# Editing a minibinder against YhbY

The target was YhbY from Halanaerobiales, an RNA-binding protein involved in ribosome assembly. The site spanned its N-terminal helix, a second helix and a neighbouring strand.

Target sequence: MLTAKQRSYLRGKANRLDPLLHIGKDGINKGLREQLDTLLFDHELVKGRVLDNSLEDVQGVAHKLAADCQAELVQVIGSVFVLYRENPEEPIYNLPG

Starting minibinder, 82 residues: MSEEERRRKIEALREKLEALVKELVEEDASEDLIREEFELAAMSAKVLHGPDDPEFTREVMSEANRLMGVALALQAARRAAQ

The two are predicted to dock like this:
């Protein structure tokens, strides 16, 4: 589990990221979870966006995806959320102690 | 949810939020960080434990706002003494 300091560090890193995951009218499904798993493996820190055509609530989407992909929820602002999952094989972020 | 279950979940939340206060004060967290962390914790509790339970939601928000206020006050007092 991340500390408040670690989440703050990651929010700073996420500020300039473009969303790589988009949740539309089809909501959360197996393909989306597989896509997120790949993005977390490749980038550790992933920004997602719930599109205007979605019936999904951003808080619900963010929490469900975090649980489904064993990721940590870092931030939810507006329609955007940020997830983090360490990749010990190829670490990218050096979290503060 | 039952009254006993609600009470148990609110007490567990309070313990988590009190630990968060301690962490944020010890780290000399900014006002913005304090607000962000309490907002995240409150929404997480609401989403995970309280869908369709307005009384639980009100208690979560009440406790989160109260303890956020404690964290802000403690941080302000510590910075004034520095």
């Amino acid at each position: 589990m991340l500390t408040a300091k670690q989440r703050s560090y990651l929010r700073g890193k996420a500020n300039r990221l473009d969303p790589l995951l988009h949740i539309g009218k089809d909501g959360i499904n197996k393909g989306l979870r597989e896509q997120l798993d790949t993005l977390l493996f490749d980038h550790e820190l992933v920004k997602g966006r719930v599109l205007d055509n979605s019936l999904e609530d951003v808080q619900g989407v963010a929490h469900k995806l975090a649980a489904d992909c064993q990721a940590e929820l870092v931030q939810v602002i507006g329609s955007v959320f940020v997830l983090y999952r360490e990749n010990p094989e190829e670490p990218i972020y050096n979290l503060p102690g | 949810m039952s009254e006993e279950e609600r009470r148990r979940k609110i007490e567990a939340l309070r313990e988590k939020l009190e630990a968060l206060v301690k962490e944020l004060v010890e780290e000399d967290a900014s006002e913005d960080l304090i607000r962000e962390e309490f907002e995240l914790a409150a929404m997480s509790a609401k989403v995970l434990h309280g869908p369709d339970d307005p009384e639980f939601t009100r208690e979560v928000m009440s406790e989160a706002n109260r303890l956020m206020g404690v964290a802000l006050a403690l941080q302000a007092a510590r910075r004034a003494a520095q």

Both the complex structures and the effects on binding were predicted, and nothing was measured.

In the starting model, binder Glu23 and Glu27 in helix 1 met target Thr3, Ala4 and Lys5. Along binder helix 2, Leu33, Glu36 and Glu37 covered target Ala4, Arg7, Ser8 and Arg11, while Leu40, Met43, Ser44 and Val47 lay against target Leu73, Gln59 and His63. Every edit was to the binder, and each trial was compared with the parent, the best design up to that point.

## Trial 1: Glu23Ile

Glu23Ile came out far behind in the prediction. Glu23 had rested against target Thr3 and Ala4 and hydrogen-bonded to the Ala4 backbone, whereas the variant could not be placed reliably. A carboxylate suits the exposed backbone NH groups at the start of a helix, and isoleucine presumably failed because it cannot accept such a bond.

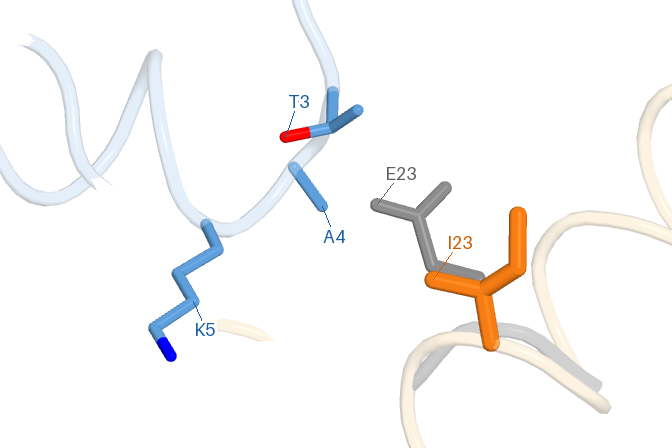
Glu23Ile overlaid on the parent's pose near target Thr3, Ala4 and Lys5, with the old side chain gray, the new one orange and target residues blue. These views use one predicted model apiece and draw its polar contacts as dashes; only those that persist from model to model count as bonds in the text.

## Trial 2: Glu27Lys

With Glu27Lys, the modelled interface deteriorated sharply. Glu27 had formed a salt bridge with target Lys5, and no dependable pose remained after the charge was reversed. Repulsion between the lysines was the likely cause.

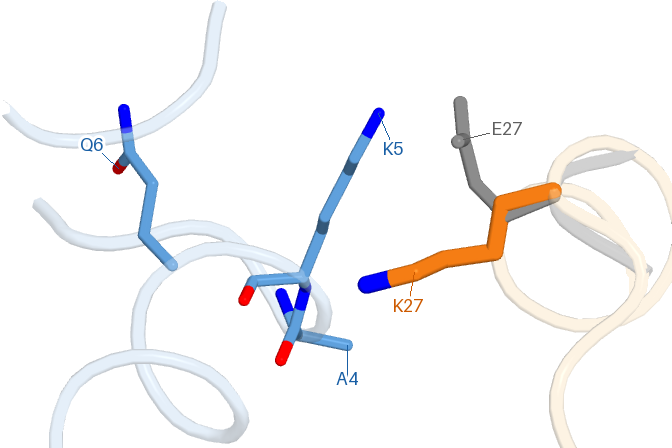
Glu27Lys overlaid on the parent's pose near target Ala4, Lys5 and Gln6.

## Trial 3: Glu36Asp/Glu37Trp/Ser44Asn

Glu36Asp/Glu37Trp/Ser44Asn was greatly inferior by the score, and its placement was uncertain. In the parent, Glu36 paired with target Arg11, Glu37 with Arg7 and Arg11, and Ser44 hydrogen-bonded to His63. Replacing the central acid with a bulky neutral ring was a plausible cause, but the shorter Asp36 or larger Asn44 could have contributed.

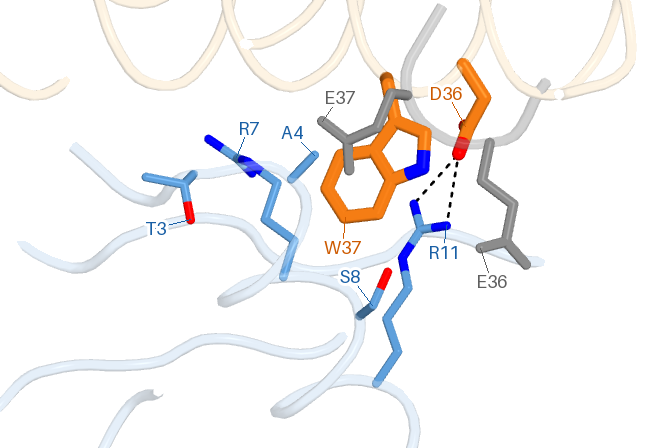
Glu37Trp and Glu36Asp near target Ala4, Arg7, Ser8 and Arg11.

## Trial 4: Met43Asn

Met43Asn came out ahead in the prediction and became the parent. This helix 2 position lay against target Gln59 both before and after, so the contacts did not explain the gain. A compact amide may suit the polar glutamine better than methionine does, although no hydrogen bond between them appeared.

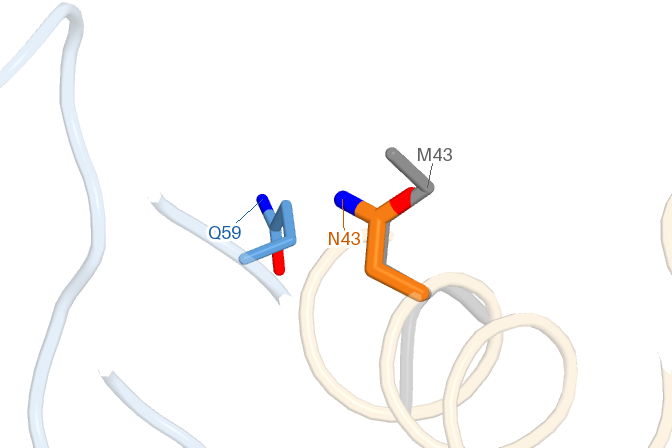
Met43Asn beside target Gln59.

## Trial 5: Leu24Val/Ser44Lys/Ala73Arg

Leu24Val/Ser44Lys/Ala73Arg fell far behind the parent in the prediction. Position 24 still only grazed target Ala4, Lys44 lay against His63 as serine had, and binder position 73, in helix 3, made no consistent target contact in either form.

Elsewhere, binder Glu23 lost its packing on Ala4, Glu27 exchanged its Lys5 salt bridge for a hydrogen bond to that residue's backbone, and Glu37 and Leu40 settled against Arg7. The looser hold of helix 1 or the added positive charge may have mattered, but no edit was isolated.

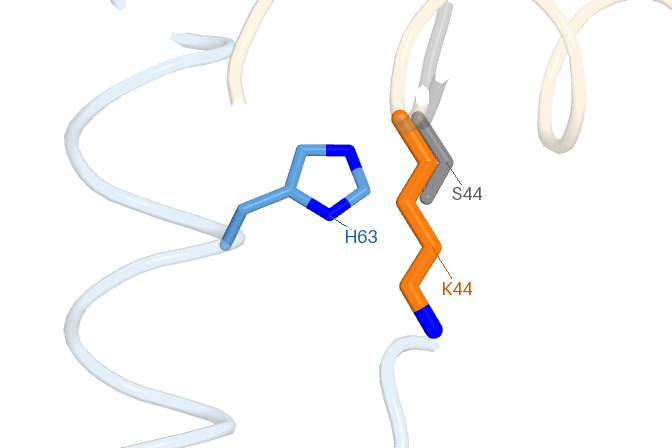
Ser44Lys beside target His63.

## Trial 6: Leu20Phe

Leu20Phe caused a large deterioration of the modelled interface. Leu20, in helix 1, had brushed target Ala4; the phenylalanine brushed Arg7 instead, and binder Glu23 no longer rested on Thr3. The larger ring may have nudged helix 1 out of position while gaining little contact itself.

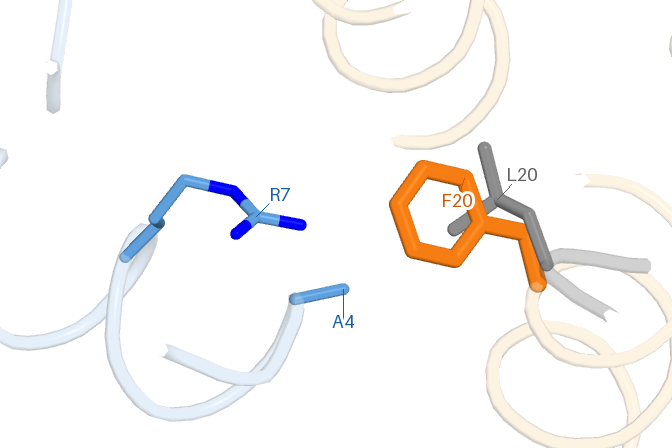
Leu20Phe near target Ala4 and Arg7.

## Trial 7: Glu23Val/Glu36Asp/Val47Asn

By the score, Glu23Val/Glu36Asp/Val47Asn was far inferior, and no trustworthy pose emerged. The edits removed the acid that bound the target Ala4 backbone, shortened an acid paired with Arg11 and put a polar group where Val47 had leaned on Gln59 and His63. Valine at 23 shared the chemistry of the earlier isoleucine, though its part in the loss could not be separated.

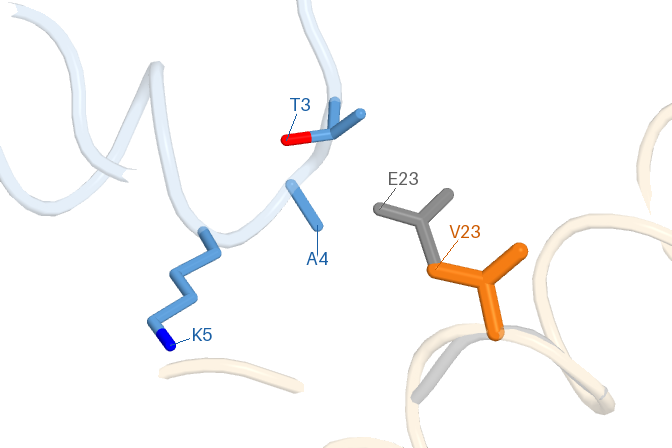
Glu23Val overlaid on the parent's pose near target Thr3, Ala4 and Lys5.

## Trial 8: Glu36Asp/Glu37Val/Val47Ala

Glu36Asp/Glu37Val/Val47Ala also finished far behind in the prediction, without a settled binding mode. Valine could not reproduce the salt bridges of Glu37 to target Arg7 and Arg11, aspartate had less reach toward Arg11, and alanine offered less surface to Gln59 and His63. Any of these could have weakened the modelled complex.

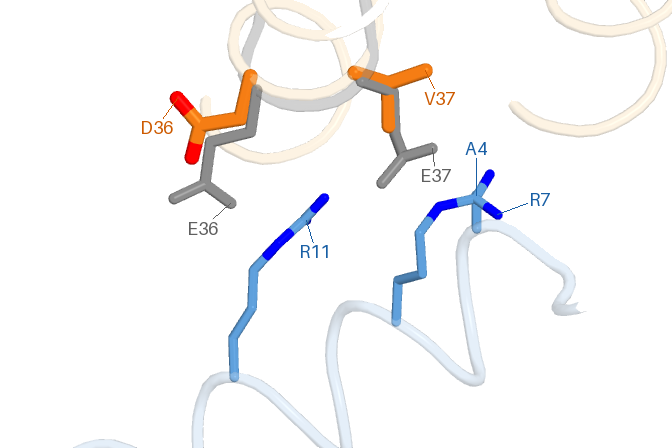
Glu37Val and Glu36Asp overlaid on the parent's pose near target Ala4, Arg7 and Arg11.

## Trial 9: Glu27Tyr/Leu33Tyr/Glu37Phe

The modelled interface deteriorated severely with Glu27Tyr/Leu33Tyr/Glu37Phe, leaving the binder's position in doubt. Aromatic rings replaced the acids paired with target Lys5, Arg7 and Arg11, as well as the leucine against Ser8. Together they probably added too much bulk and removed too much negative charge opposite this basic helix.

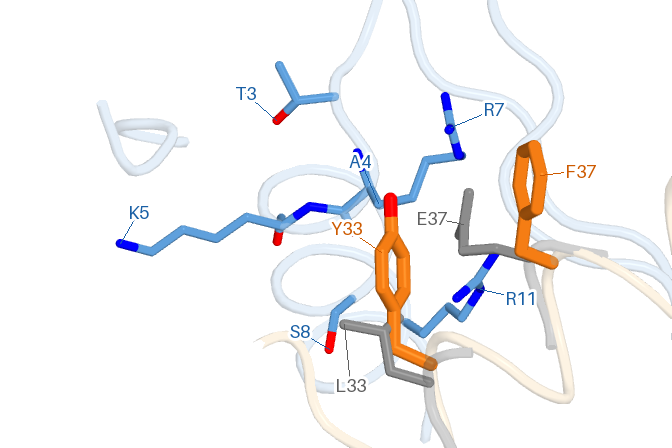
Leu33Tyr and Glu37Phe overlaid on the parent's pose near target Ala4, Arg7, Ser8 and Arg11.

## Trial 10: Glu36Trp

Glu36Trp alone was far inferior by the score. Glu36 had lain along target Arg11 and formed a salt bridge with it, but the variant gave no reliable pose. Besides lacking the charge, the rigid indole may have fitted poorly between Arg11 and the target's strand.

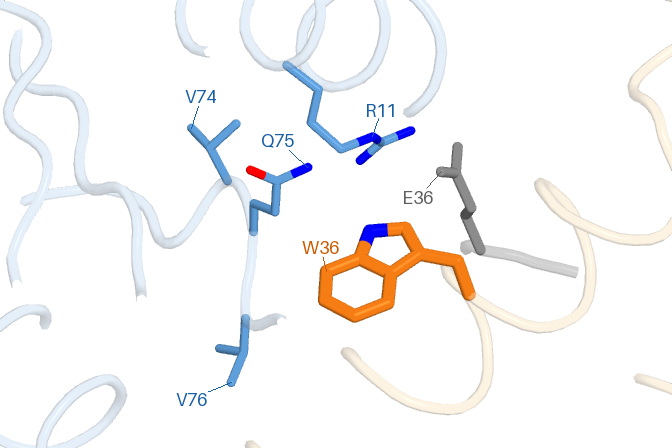
Glu36Trp near target Arg11, Val74, Gln75 and Val76.

## Trial 11: Glu36Trp/Glu37Arg/Asn43Thr

Glu36Trp/Glu37Arg/Asn43Thr trailed by a wide margin in the prediction and could not be positioned with confidence. It removed the acids facing target Arg7 and Arg11 and altered the residue against Gln59. Trp36 had already sufficed for such a loss, so any further harm from placing an arginine opposite arginines remained an inference.

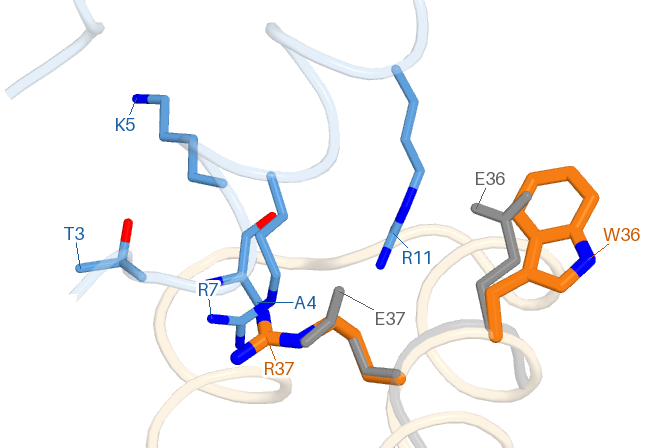
Glu36Trp and Glu37Arg overlaid on the parent's pose near target Ala4, Arg7 and Arg11.

## Trial 12: Leu33Asp

With Leu33Asp, the modelled interface improved, and the edit joined Asn43 in the parent. Leucine had simply rested on target Ser8, whereas aspartate hydrogen-bonded to Ser8 and formed a salt bridge with Arg11. A short acid appeared to match this polar, positive patch better than a hydrocarbon.

Binder Glu36 gave up its own salt bridge to Arg11 and hydrogen-bonded to target Gln75, while Glu27 gained packing against Lys5.

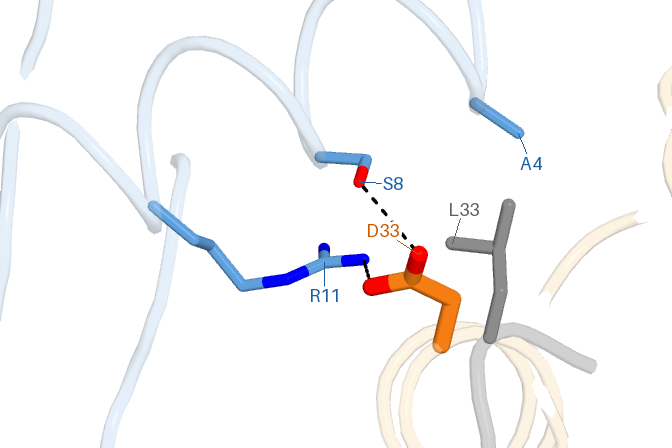
Leu33Asp near target Ala4, Ser8 and Arg11.

## Trial 13: Glu23Ile/Leu24Asn/Glu37Tyr

Glu23Ile/Leu24Asn/Glu37Tyr came out far behind the new parent in the prediction, with no credible pose. All of the replaced residues had touched target Ala4, with Glu23 also bonding to its backbone and Glu37 pairing with Arg7 and Arg11. Ile23 had been damaging alone, so the effects of the other edits were unclear.

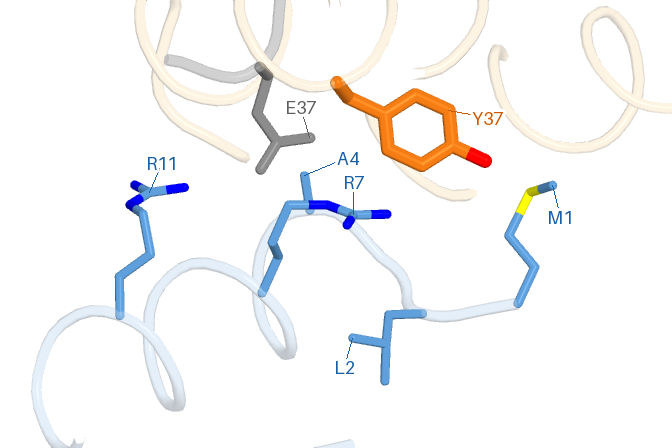
Glu37Tyr near target Leu2, Ala4, Arg7 and Arg11.

## Trial 14: Glu36Tyr

Glu36Tyr proved markedly inferior by the score. Tyrosine kept the packing on target Arg11 and reached Ile77, but lost the hydrogen bond to Gln75. Binder Leu40 also gained contact with Arg7, and Ser44 a hydrogen bond to His63, so the contacts did not readily account for so large a loss. As with tryptophan, a rigid ring may have been the wrong shape here.

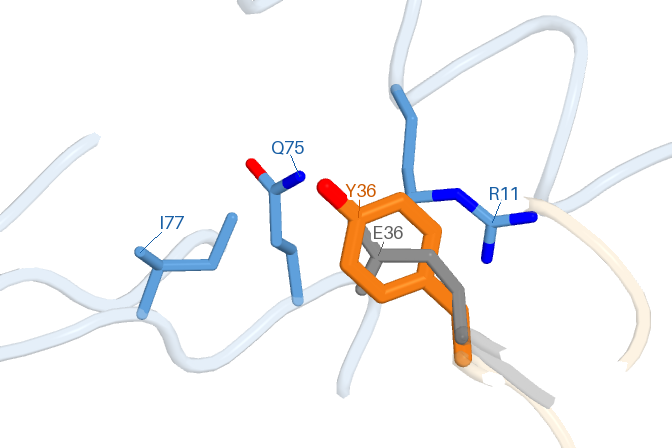
Glu36Tyr near target Arg11, Gln75 and Ile77.

## Trial 15: Glu23Asp/Glu36Pro/Glu37Arg

Glu23Asp/Glu36Pro/Glu37Arg made the modelled interface deteriorate drastically, and the pose became unreliable. Asp23 had less reach toward the target Ala4 backbone, Pro36 replaced the partner of Arg11 and Gln75 with a residue that disrupts helices, and Arg37 reversed the charge facing Arg7 and Arg11. Each was a plausible liability.

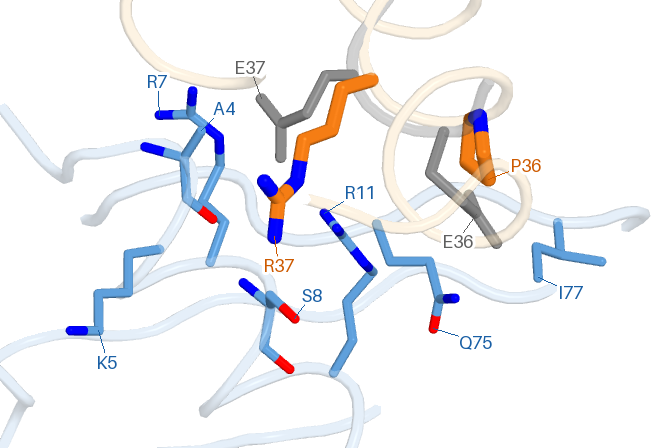
Glu37Arg and Glu36Pro overlaid on the parent's pose near target Arg7, Arg11, Gln75 and Ile77.

## Trial 16: Glu36Val/Asn43Gln/Ser44Phe

The prediction put Glu36Val/Asn43Gln/Ser44Phe far behind. The new residues still lay against target Arg11, Gln59 and His63, respectively, and binder Leu40 gained contact with Val74. The hydrogen bond from position 36 to Gln75 was lost, but the contacts otherwise explained little. Branching at 36 or crowding at 44 may have contributed.

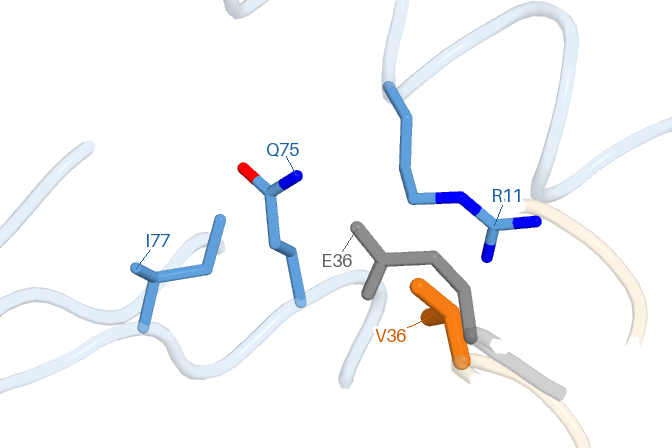
Glu36Val near target Arg11, Gln75 and Ile77.

## Trial 17: Asn43Thr

Asn43Thr was inferior by the score, though less drastically. Threonine lay against target Gln59 just as asparagine had, leaving no evident explanation in the contacts. The result suggested that being small and polar was not enough at this position.

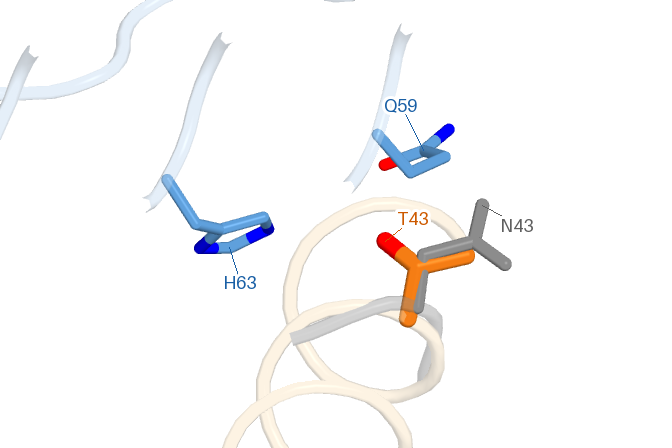
Asn43Thr near target Gln59 and His63.

## Trial 18: Ala29Leu/Glu36Met/Thr57Ala

Ala29Leu/Glu36Met/Thr57Ala came out ahead in the prediction, and all its edits were kept. In the loop before helix 2, Ala29 had made no consistent target contact, whereas leucine packed against target Ala4 and Lys5. Met36 stayed against Arg11 without the hydrogen bond to Gln75, and position 57, in helix 3, had no steady contact before or after. Binder Ser44 hydrogen-bonded to His63, and Leu48 came to rest against the same residue.

Leu29 may have added useful nonpolar contact, while flexible, unbranched methionine may have preserved the shape of glutamate, with Asp33 and Glu37 supplying the charge. No edit could be credited individually.

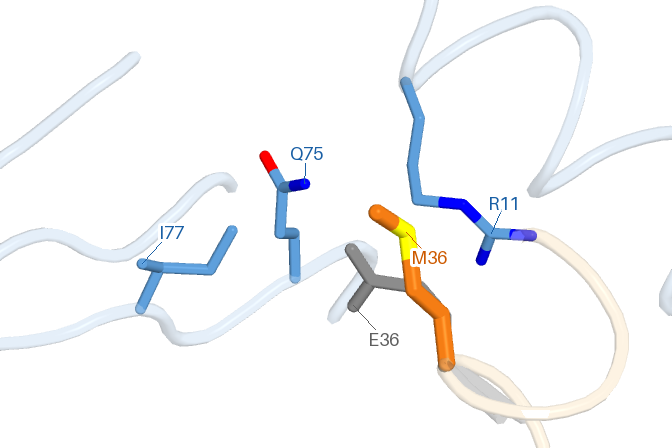
Glu36Met near target Arg11, Gln75 and Ile77.

## The final design

The best design carried Ala29Leu/Leu33Asp/Glu36Met/Met43Asn/Thr57Ala. It was far superior to the starting design by the score, and its interface was predicted with confidence.

Final sequence: MSEEERRRKIEALREKLEALVKELVEEDLSEDDIRMEFELAANSAKVLHGPDDPEFAREVMSEANRLMGVALALQAARRAAQ

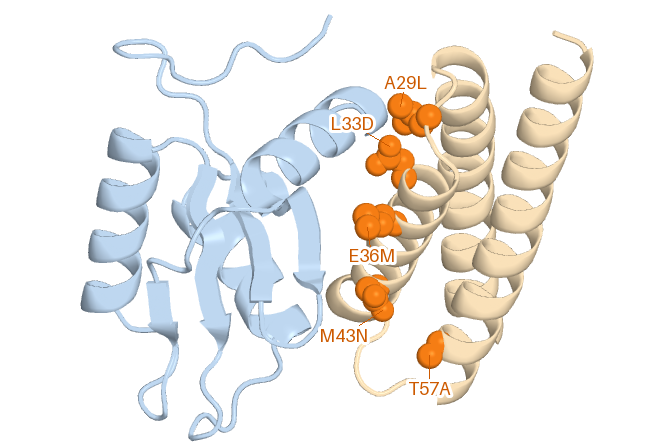
The final complex, with the target pale blue, the binder pale orange and side chains that differ from the start shown as orange spheres.

## What the target wants from a binder

The predictions favored acids opposite the target's basic N-terminal helix: binder Glu23 at the Ala4 backbone, Glu27 at Lys5, Asp33 at Ser8 and Arg11, and Glu37 between Arg7 and Arg11. Single edits supported the first three. Glu37 was changed only in combinations, all of which fell far behind.

Around these acids, the best model placed binder Leu29 against target Ala4 and Lys5, and Leu40 against Leu73. Position 36 appeared to need a long, flexible, unbranched side chain along Arg11, either glutamate or, with Asp33 present, methionine. Beside target Gln59, asparagine at 43 was preferred to methionine or threonine, while target His63 was met by the small, hydrogen-bonding Ser44 and the nonpolar Val47 and Leu48.

The predictions disfavored a branched hydrophobic residue at 23, positive charge at 27 and aromatic rings at 20 or 36. With less certainty, they also argued against replacing the acid at 37 or enlarging the side chain at 44.